Side-chain swaps in a minibinder against a Companilactobacillus transcriptional regulator

The target, a transcriptional regulator from Companilactobacillus sp. or possibly one domain of it: MIELSKRKLAYLEELYSDYTNINNLIATRVLELDHPWKQTDENIGGGRSSHISRPQEEIVIKRENDIRLQWLLKLQVAGDKAVEQFTDEQQRMYELKYLSNDYYDWEIVGDIMGCSHTSIYRKRYKFLELLGKQIGYC

The starting minibinder, 79 residues long: SEEAAEAVKQRIEELMAQPSTEENILELLRLFDEMFRLIQELAAAGDHEAAREFLKEWGYLNAKFRKRNHAWIIRRLRQ

Predicted complex (target, then binder):
């Protein structure tokens, strides 16, 4: 059994946060790779572009080689697998902590759920461990 | 086109104003895919500003949709 360090637990919280927005993160990166508008020089008179039309095969290879996009896709799969395994209690923790616009810390989540502060931090560990298992931390 | 992307966006907004039935959730998933395809067409045509604006709206609506329907999405993932 591998125990999760404090640093890994904090990172798993960041990953859950990214996961709540994962479809947008993936879509944004896909659009950037397919149409790299940021690399175009400022338009002085219109019509001037360094871009050449790219074959579809080159776009697919570029996506497959992009480290950021490939990580986002793996995070999506890992998050899906973690969410799939949630108990009803863990679903409520996820809703309160990550889906609300209230930015609750864990102690407030515990207060809402009727948990002591010690109890909510034990439940937090188990909640984070679900994602940790999917990315190979444990 | 911009007109097509706007029409799909408005359809998404209409369905999101209705009860979250399974039929509506499935149609919304399809519409989000269709809107993204239209956004890619705008970018391919060189209309990058329009593509970025629609992507912002797509992202906002998609996040709202998933937040509202997370229980159904979780059940579907469990199969």
């Amino acid at each position: 059994m591998i125990e999760l360090s404090k640093r890994k637990l904090a990172y798993l919280e960041e990953l859950y946060s990214d996961y709540t927005n994962i479809n947008n993160l993936i879509a944004t990166r896909v659009l950037e790779l397919d149409h790299p508008w940021k690399q175009t020089d400022e338009n002085i008179g219109g019509g001037r572009s360094s871009h050449i039309s790219r074959p579809q095969e080159e776009i697919v290879i570029k996506r497959e080689n992009d480290i950021r996009l490939q990580w986002l896709l793996k995070l999506q799969v890992a998050g899906d697998k973690a969410v799939e395994q949630f108990t009803d209690e863990q679903q409520r923790m996820y809703e309160l902590k990550y889906l609300s616009n209230d930015y609750y810390d864990w102690e407030i989540v515990g207060d809402i759920m009727g948990c002591s502060h010690t109890s909510i931090y034990r439940k937090r560990y188990k909640f984070l461990e679900l994602l940790g298992k999917q990315i190979g931390y444990c | 086109s911009e007109e097509a992307a706007e029409a799909v966006k408005q359809r998404i907004e209409e369905l999101m104003a209705q009860p979250s039935t399974e039929e509506n959730i499935l149609e919304l998933l399809r519409l989000f895919d269709e809107m993204f395809r239209l956004i890619q067409e705008l970018a391919a045509a060189g209309d990058h500003e329009a593509a970025r604006e629609f992507l912002k709206e797509w992202g906002y609506l998609n996040a709202k949709f998933r937040k509202r329907n997370h229980a159904w999405i979780i059940r579907r993932l469990r199969q």

The site was largely helical. The binder's second helix lay against target A27, V30, L31, D34 and H35. Its third helix ran from the target's loop residue W37, past T28 and N23, to a surface that included V83, E84, Q91, E95 and L99.

All structures and binding outcomes here were computed, with affinity judged from predicted interfaces and never measured. Each candidate was made from the best design so far, called the template, and compared with it. Swaps always refer to binder positions.

1. The first candidate changed R to I at position 52, in the third helix, where the arginine had rested against target W37. Predicted affinity was lower, and the starting design remained the template. No reliable bound arrangement emerged. A short, branched isoleucine may be a poor substitute for a side chain that can lie flat along an indole ring.

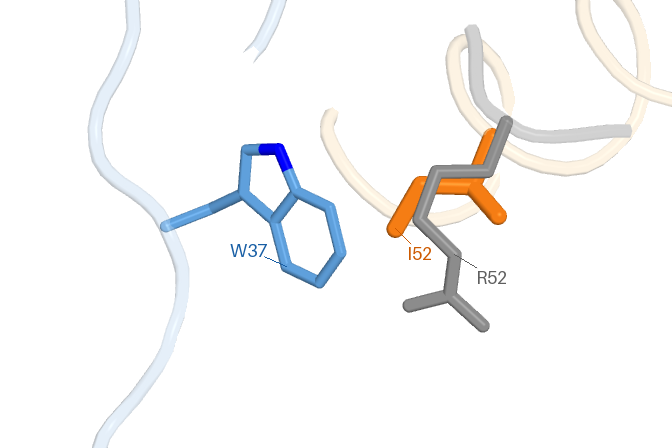
R to I at position 52 beside target W37, with the old side chain gray, the new one orange and target residues blue, as in all the close-ups. Each close-up shows one of several predicted models, with close polar atoms joined by dashes; the text goes by what most predictions agree on, which may be fewer bonds.

2. Three swaps came together: I to E at position 39, Q to E at 40 and A to M at 51. In the second helix, I39 had packed on target L31 and Q40 had hydrogen-bonded to target D34, while A51 had no steady contact. The candidate was predicted to bind far more weakly and was dropped. It could not be placed with confidence. New negative charges beside a leucine and an aspartate were plausible causes, though no swap was tested alone.

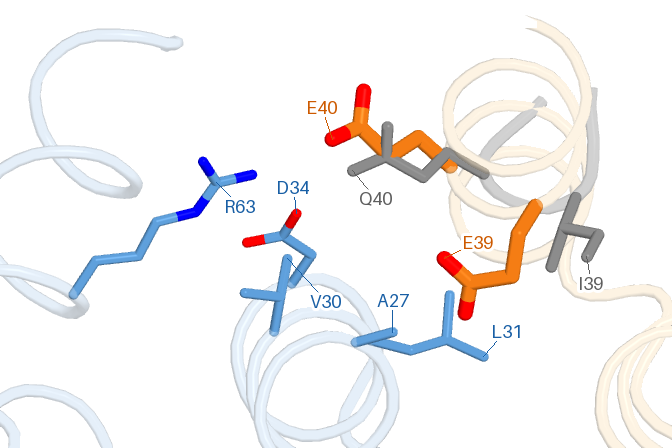
I to E at 39 and Q to E at 40, laid onto the template's pose near target A27, V30, L31, D34 and R63.

3. Position 70, in the third helix, went from H to F. The histidine had hydrogen-bonded to target E95 and packed against E95 and L99. This swap was expected to enhance affinity greatly, and the candidate became the template. F70 lay against target V83, Q91, Y94 and L99, suggesting that burying a nonpolar ring there was worth more than the lost hydrogen bond. Elsewhere, binder N62 gained a hydrogen bond to target N23 and binder R78 one to the backbone of target E84, while binder R66 and I74 lost some packing.

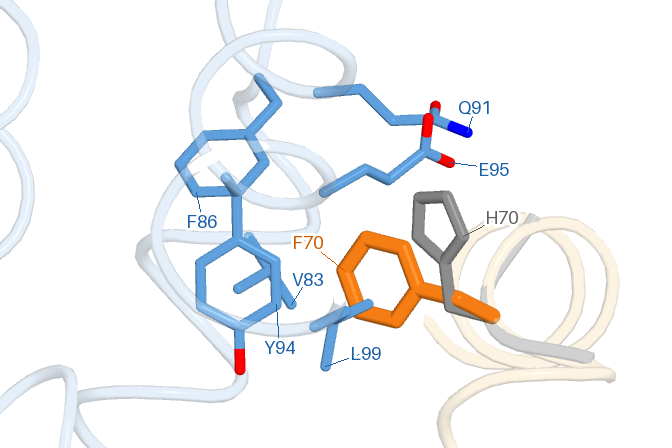
H to F at position 70, with target V83, F86, Q91, Y94, E95 and L99.

4. Near the binder's C terminus, R became M at position 78. The arginine had packed on target E84 and hydrogen-bonded to the backbone of E84 and F86. Predicted affinity was much lower, so R78 stayed. The methionine only grazed E84. It has no side-chain donor to offer backbone carbonyls, which probably cost this end of the helix its anchor.

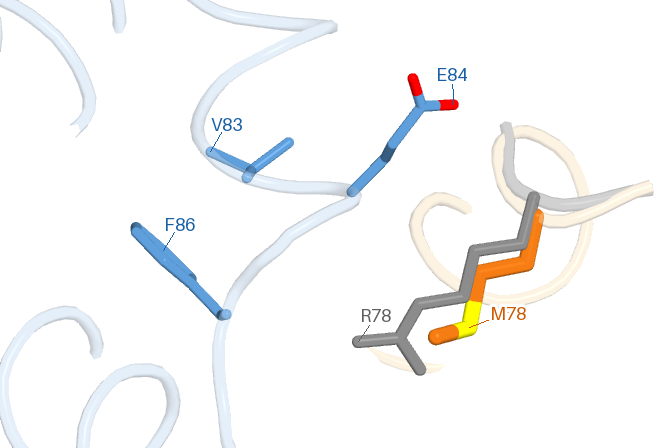
R to M at position 78, with target V83, E84 and F86.

5. The next swap was R to F at position 66, one turn from F70, where the arginine had only brushed target Y19, T20 and N23. The candidate was predicted to bind more tightly and took over as the template. F66 packed on target T20, Y94 and L99, apparently extending the nonpolar patch around F70. Binder K67 also gained a hydrogen bond to target N101, and binder I74 regained its contact with target V83.

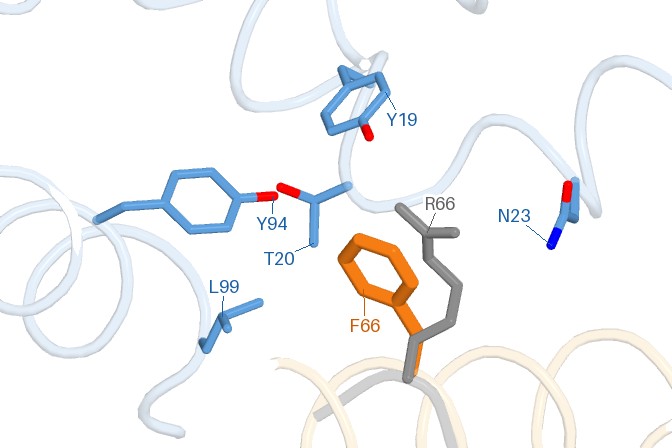
R to F at position 66, with target Y19, T20, N23, Y94 and L99.

6. The same position, 66, then went from F to L, replacing the ring that had touched target T20, Y94 and L99. The swap was expected to reduce affinity sharply, and F66 was kept. Leucine still reached T20 and L99 but missed Y94. Binder K67 also lost its bond to target N101, and binder R52 its packing on target W37. The penalty may therefore have reflected a shift across the interface more than the missing ring itself.

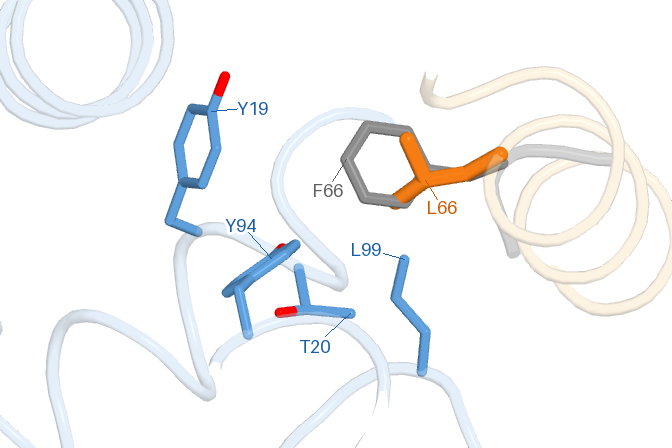
F to L at position 66, with target Y19, T20, Y94 and L99.

7. This candidate combined H to K at position 48, R to D at 52 and F to N at 70. H48 and R52 had both leaned on target W37, and F70 on target V83, Q91, Y94 and L99. Predicted affinity was far lower, leaving the template unchanged. The complex had no dependable geometry. Packing had probably been disturbed at two distant parts of the site, but the share of each swap could not be separated.

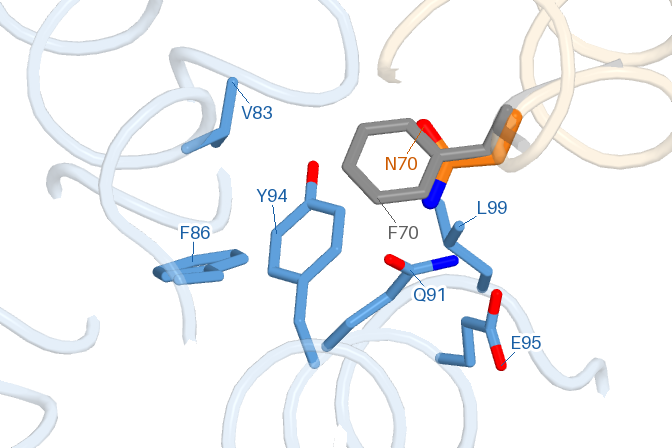
F to N at position 70, laid onto the template's pose among target V83, F86, Q91, Y94, E95 and L99.

8. M to F at position 35 was joined by R to H at 52 and A to L at 63. M35, in the second helix, had no steady contact, R52 had packed on target W37, and A63 had barely reached target N21. Predicted affinity was higher, and all three swaps passed into the new template. H52 kept the contact with W37, L63 packed on target T20, and F35 still made no lasting contact. The backbone of binder Q40 gained a hydrogen bond to target H35. A flat imidazole against the indole and added nonpolar bulk at 63 could each have helped, but neither was isolated.

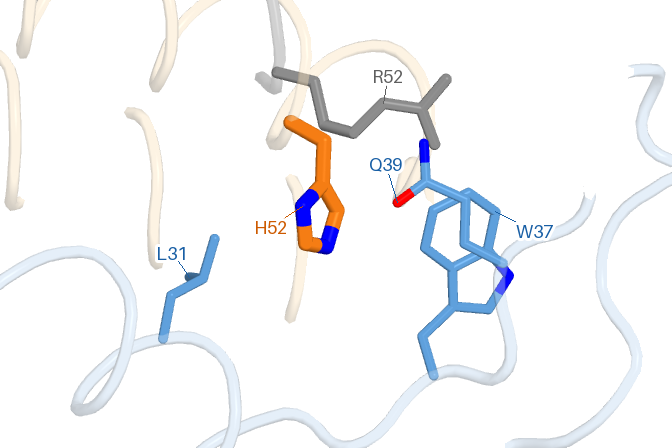
R to H at position 52, with target L31, W37 and Q39.

9. E was shortened to D at position 49, where the glutamate had packed on target W37. Predicted affinity was essentially unchanged, and the template was retained. D49 had no steady contact, and the bond from the binder's Q40 backbone to target H35 disappeared. Both interactions thus seemed dispensable, the first perhaps because binder H48 and H52 still covered W37.

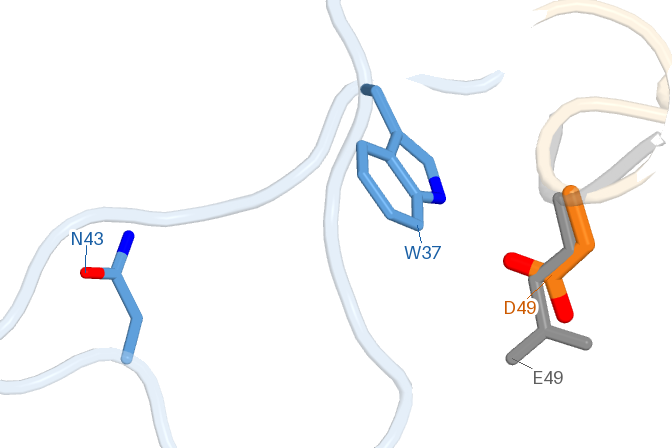
E to D at position 49, with target W37 and N43.

10. The swaps here were S to G at position 1, Q to R at 40 and F to N at 70. S1 had no steady contact, Q40 had hydrogen-bonded to target D34 and H35, and F70 had lain against target V83, Q91, Y94 and L99. The candidate was predicted to bind much more weakly and was set aside. R40 formed a salt bridge with D34 but came close to the like-charged target R63. N70 retained only L99, and binder F66, I74 and L77 each lost packing. Loss of the ring was a likely contributor, though charge repulsion may have added to it.

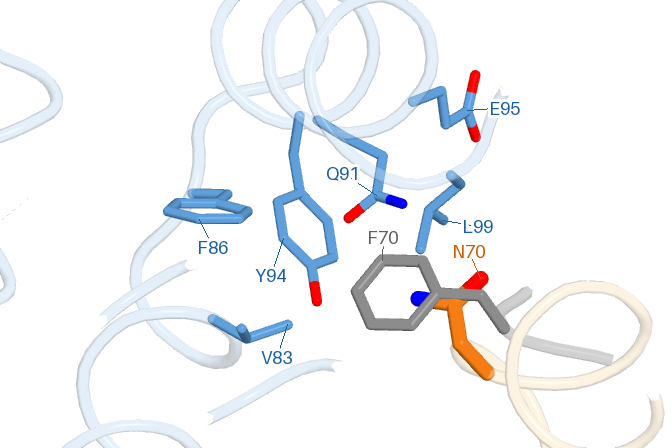
F to N at position 70, with target V83, F86, Q91, Y94, E95 and L99.

11. In the middle of the third helix, W became R at position 58. The tryptophan had covered target N23 and A27. A large drop in affinity was predicted, so W58 remained. No convincing binding mode was found. The broad indole probably supplied a packing surface over the small alanine that a flexible, charged chain could not replace.

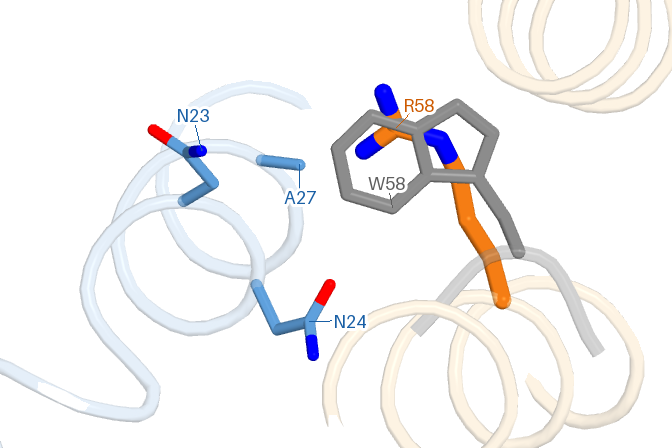
W to R at position 58, with target N23, N24 and A27.

12. One turn further along, N was changed to K at position 62, where the asparagine had hydrogen-bonded to target N23. The candidate was predicted to bind about as tightly as the template, which was kept. K62 packed on N23 instead, and the binder's Q40 backbone lost its bond to target H35. The hydrogen bond at 62 appeared to add little that simple packing could not.

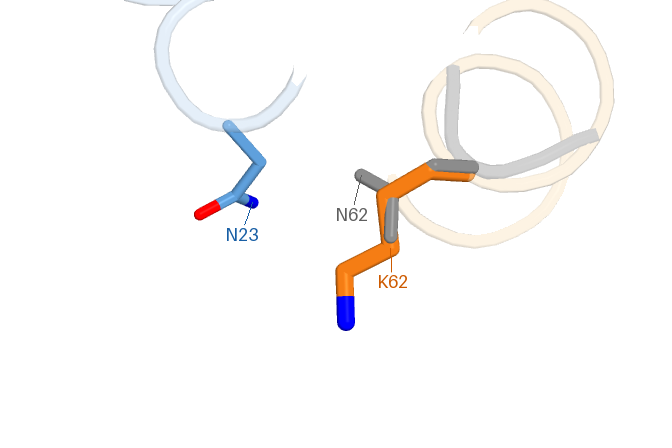
N to K at position 62, with target N23.

13. L was exchanged for its isomer I at position 55, which had packed on target T28 and L31. Predicted affinity hardly moved, and L55 stayed. I55 kept L31 and traded T28 for A27, while binder L63 gained a contact with target N21 and the Q40 backbone bond was again absent. This stretch of target helix seemed to accept either aliphatic shape.

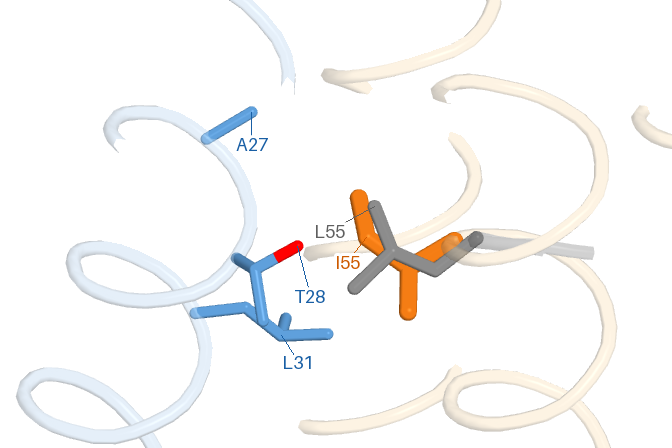
L to I at position 55, with target A27, T28 and L31.

14. Another candidate carried Q to S at position 40, H to R at 48 and F to M at 70. Q40 had bonded to target D34 and H35, H48 had packed on target W37, and F70 on target V83, Q91, Y94 and L99. Together the swaps were expected to reduce affinity greatly, and none was adopted. S40 barely met the target, whereas R48 kept W37 and added a hydrogen bond to the backbone of target P36. M70 held V83 and L99 but not Q91 or Y94. Binder F66 lost target Y19 and Y94, and binder H52 lost W37. The pattern suggested that a flexible nonpolar chain filled the space at 70 less well than a ring, although the other swaps clouded the comparison.

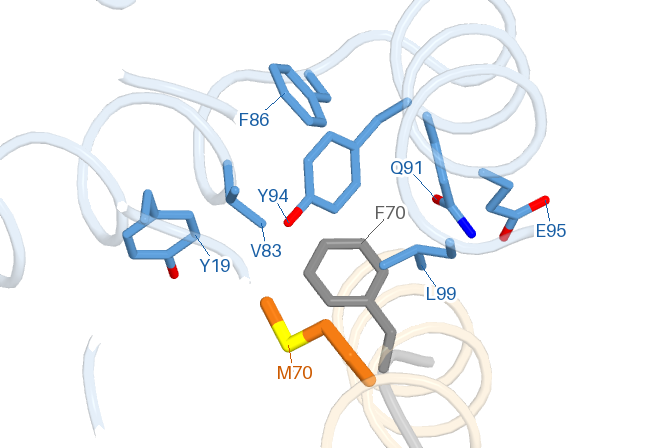
F to M at position 70, with target Y19, V83, F86, Q91, Y94, E95 and L99.

15. I was trimmed to V at position 74, where the isoleucine had packed on target V83, F86 and Q91. Predicted affinity was about the same, and the template stood. V74 only skimmed V83 and Q91. The lost packing apparently mattered little, perhaps because binder F70 and R78 held the helix on either side.

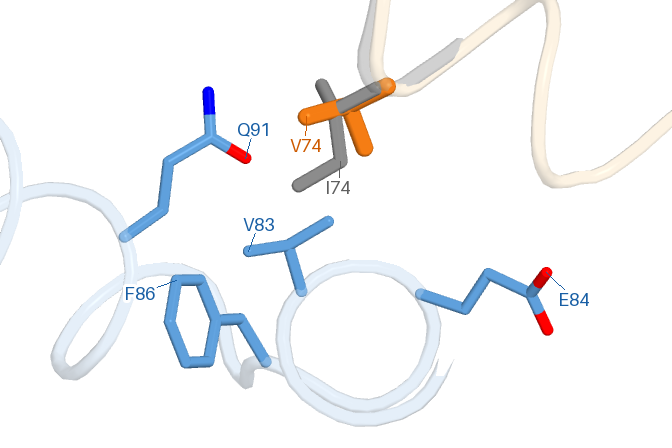
I to V at position 74, with target V83, E84, F86 and Q91.

16. Position 66 went from F to V, removing a ring that by then touched target Y19, T20, Y94 and L99. No appreciable change in affinity was predicted, and F66 was retained. V66 made only glancing contact with target T20 and N23, while binder N62 gained packing on N23. The contacts did not explain why valine was tolerated when leucine had not been, though the two were tested on different templates. A ring was evidently not essential here.

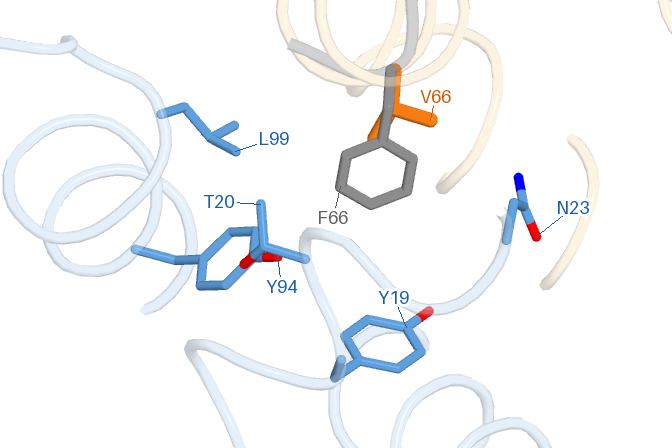
F to V at position 66, with target Y19, T20, N23, Y94 and L99.

17. K was replaced by N at position 67. The lysine had lain along target L99 and hydrogen-bonded to target N101. This candidate was predicted to bind far more weakly, so K67 was kept. Its position on the target was uncertain. Asparagine was probably too short to both cover the leucine and reach the polar partner beyond it.

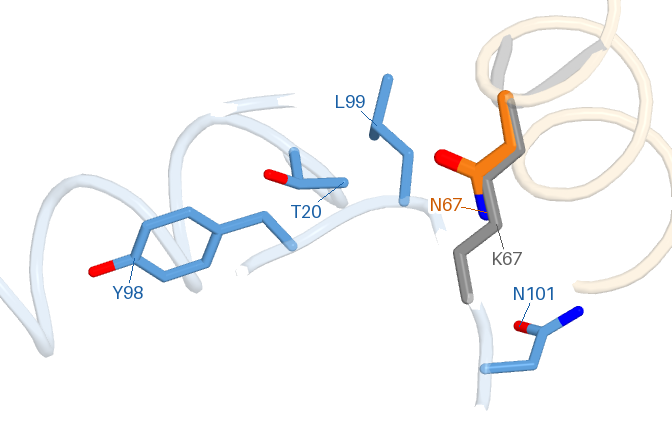
K to N at position 67, laid onto the template's pose near target T20, Y98, L99 and N101.

The best design overall was candidate 8, which carried F35, H52, L63, F66 and F70. It had a confidently modelled interface, and its predicted affinity was much higher than that of the starting design.

Its sequence: SEEAAEAVKQRIEELMAQPSTEENILELLRLFDEFFRLIQELAAAGDHEAAHEFLKEWGYLNLKFFKRNFAWIIRRLRQ

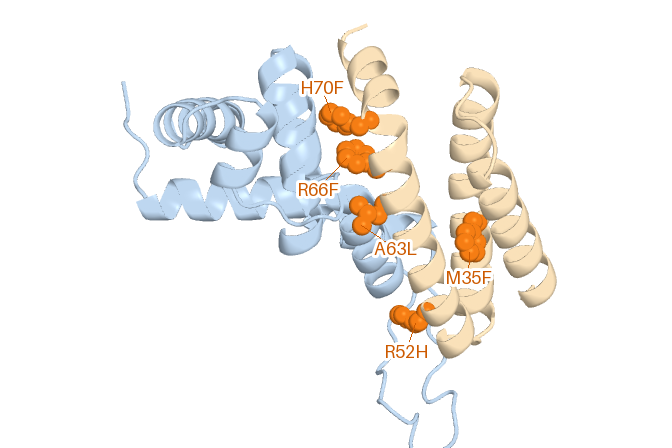
The whole final complex, with the target pale blue, the binder pale orange and the side chains that differ from the start shown as orange spheres.

Against this target, the predictions favored an interface carried mainly by the binder's third helix. They favored phenylalanine at 70 against target V83, Q91, Y94 and L99, tryptophan at 58 over target N23 and A27, a long lysine at 67 for target L99 and N101, and arginine at 78 to bond with the backbone of target E84 and F86. Phenylalanine at 66 was preferred to arginine and leucine, although valine matched it. Beside target W37, position 52 did well with a flat-ended side chain, arginine or histidine. Positions 49, 55, 62 and 74 each tolerated the one alternative tried.

The single swaps that the predictions disfavored were isoleucine at 52, arginine at 58, leucine at 66, asparagine at 67 and methionine at 78. On weaker evidence from combined swaps, they also argued against asparagine or methionine at 70, and for keeping a nonpolar residue at 39 against target L31 and a neutral glutamine at 40, near the opposite charges of target D34 and R63.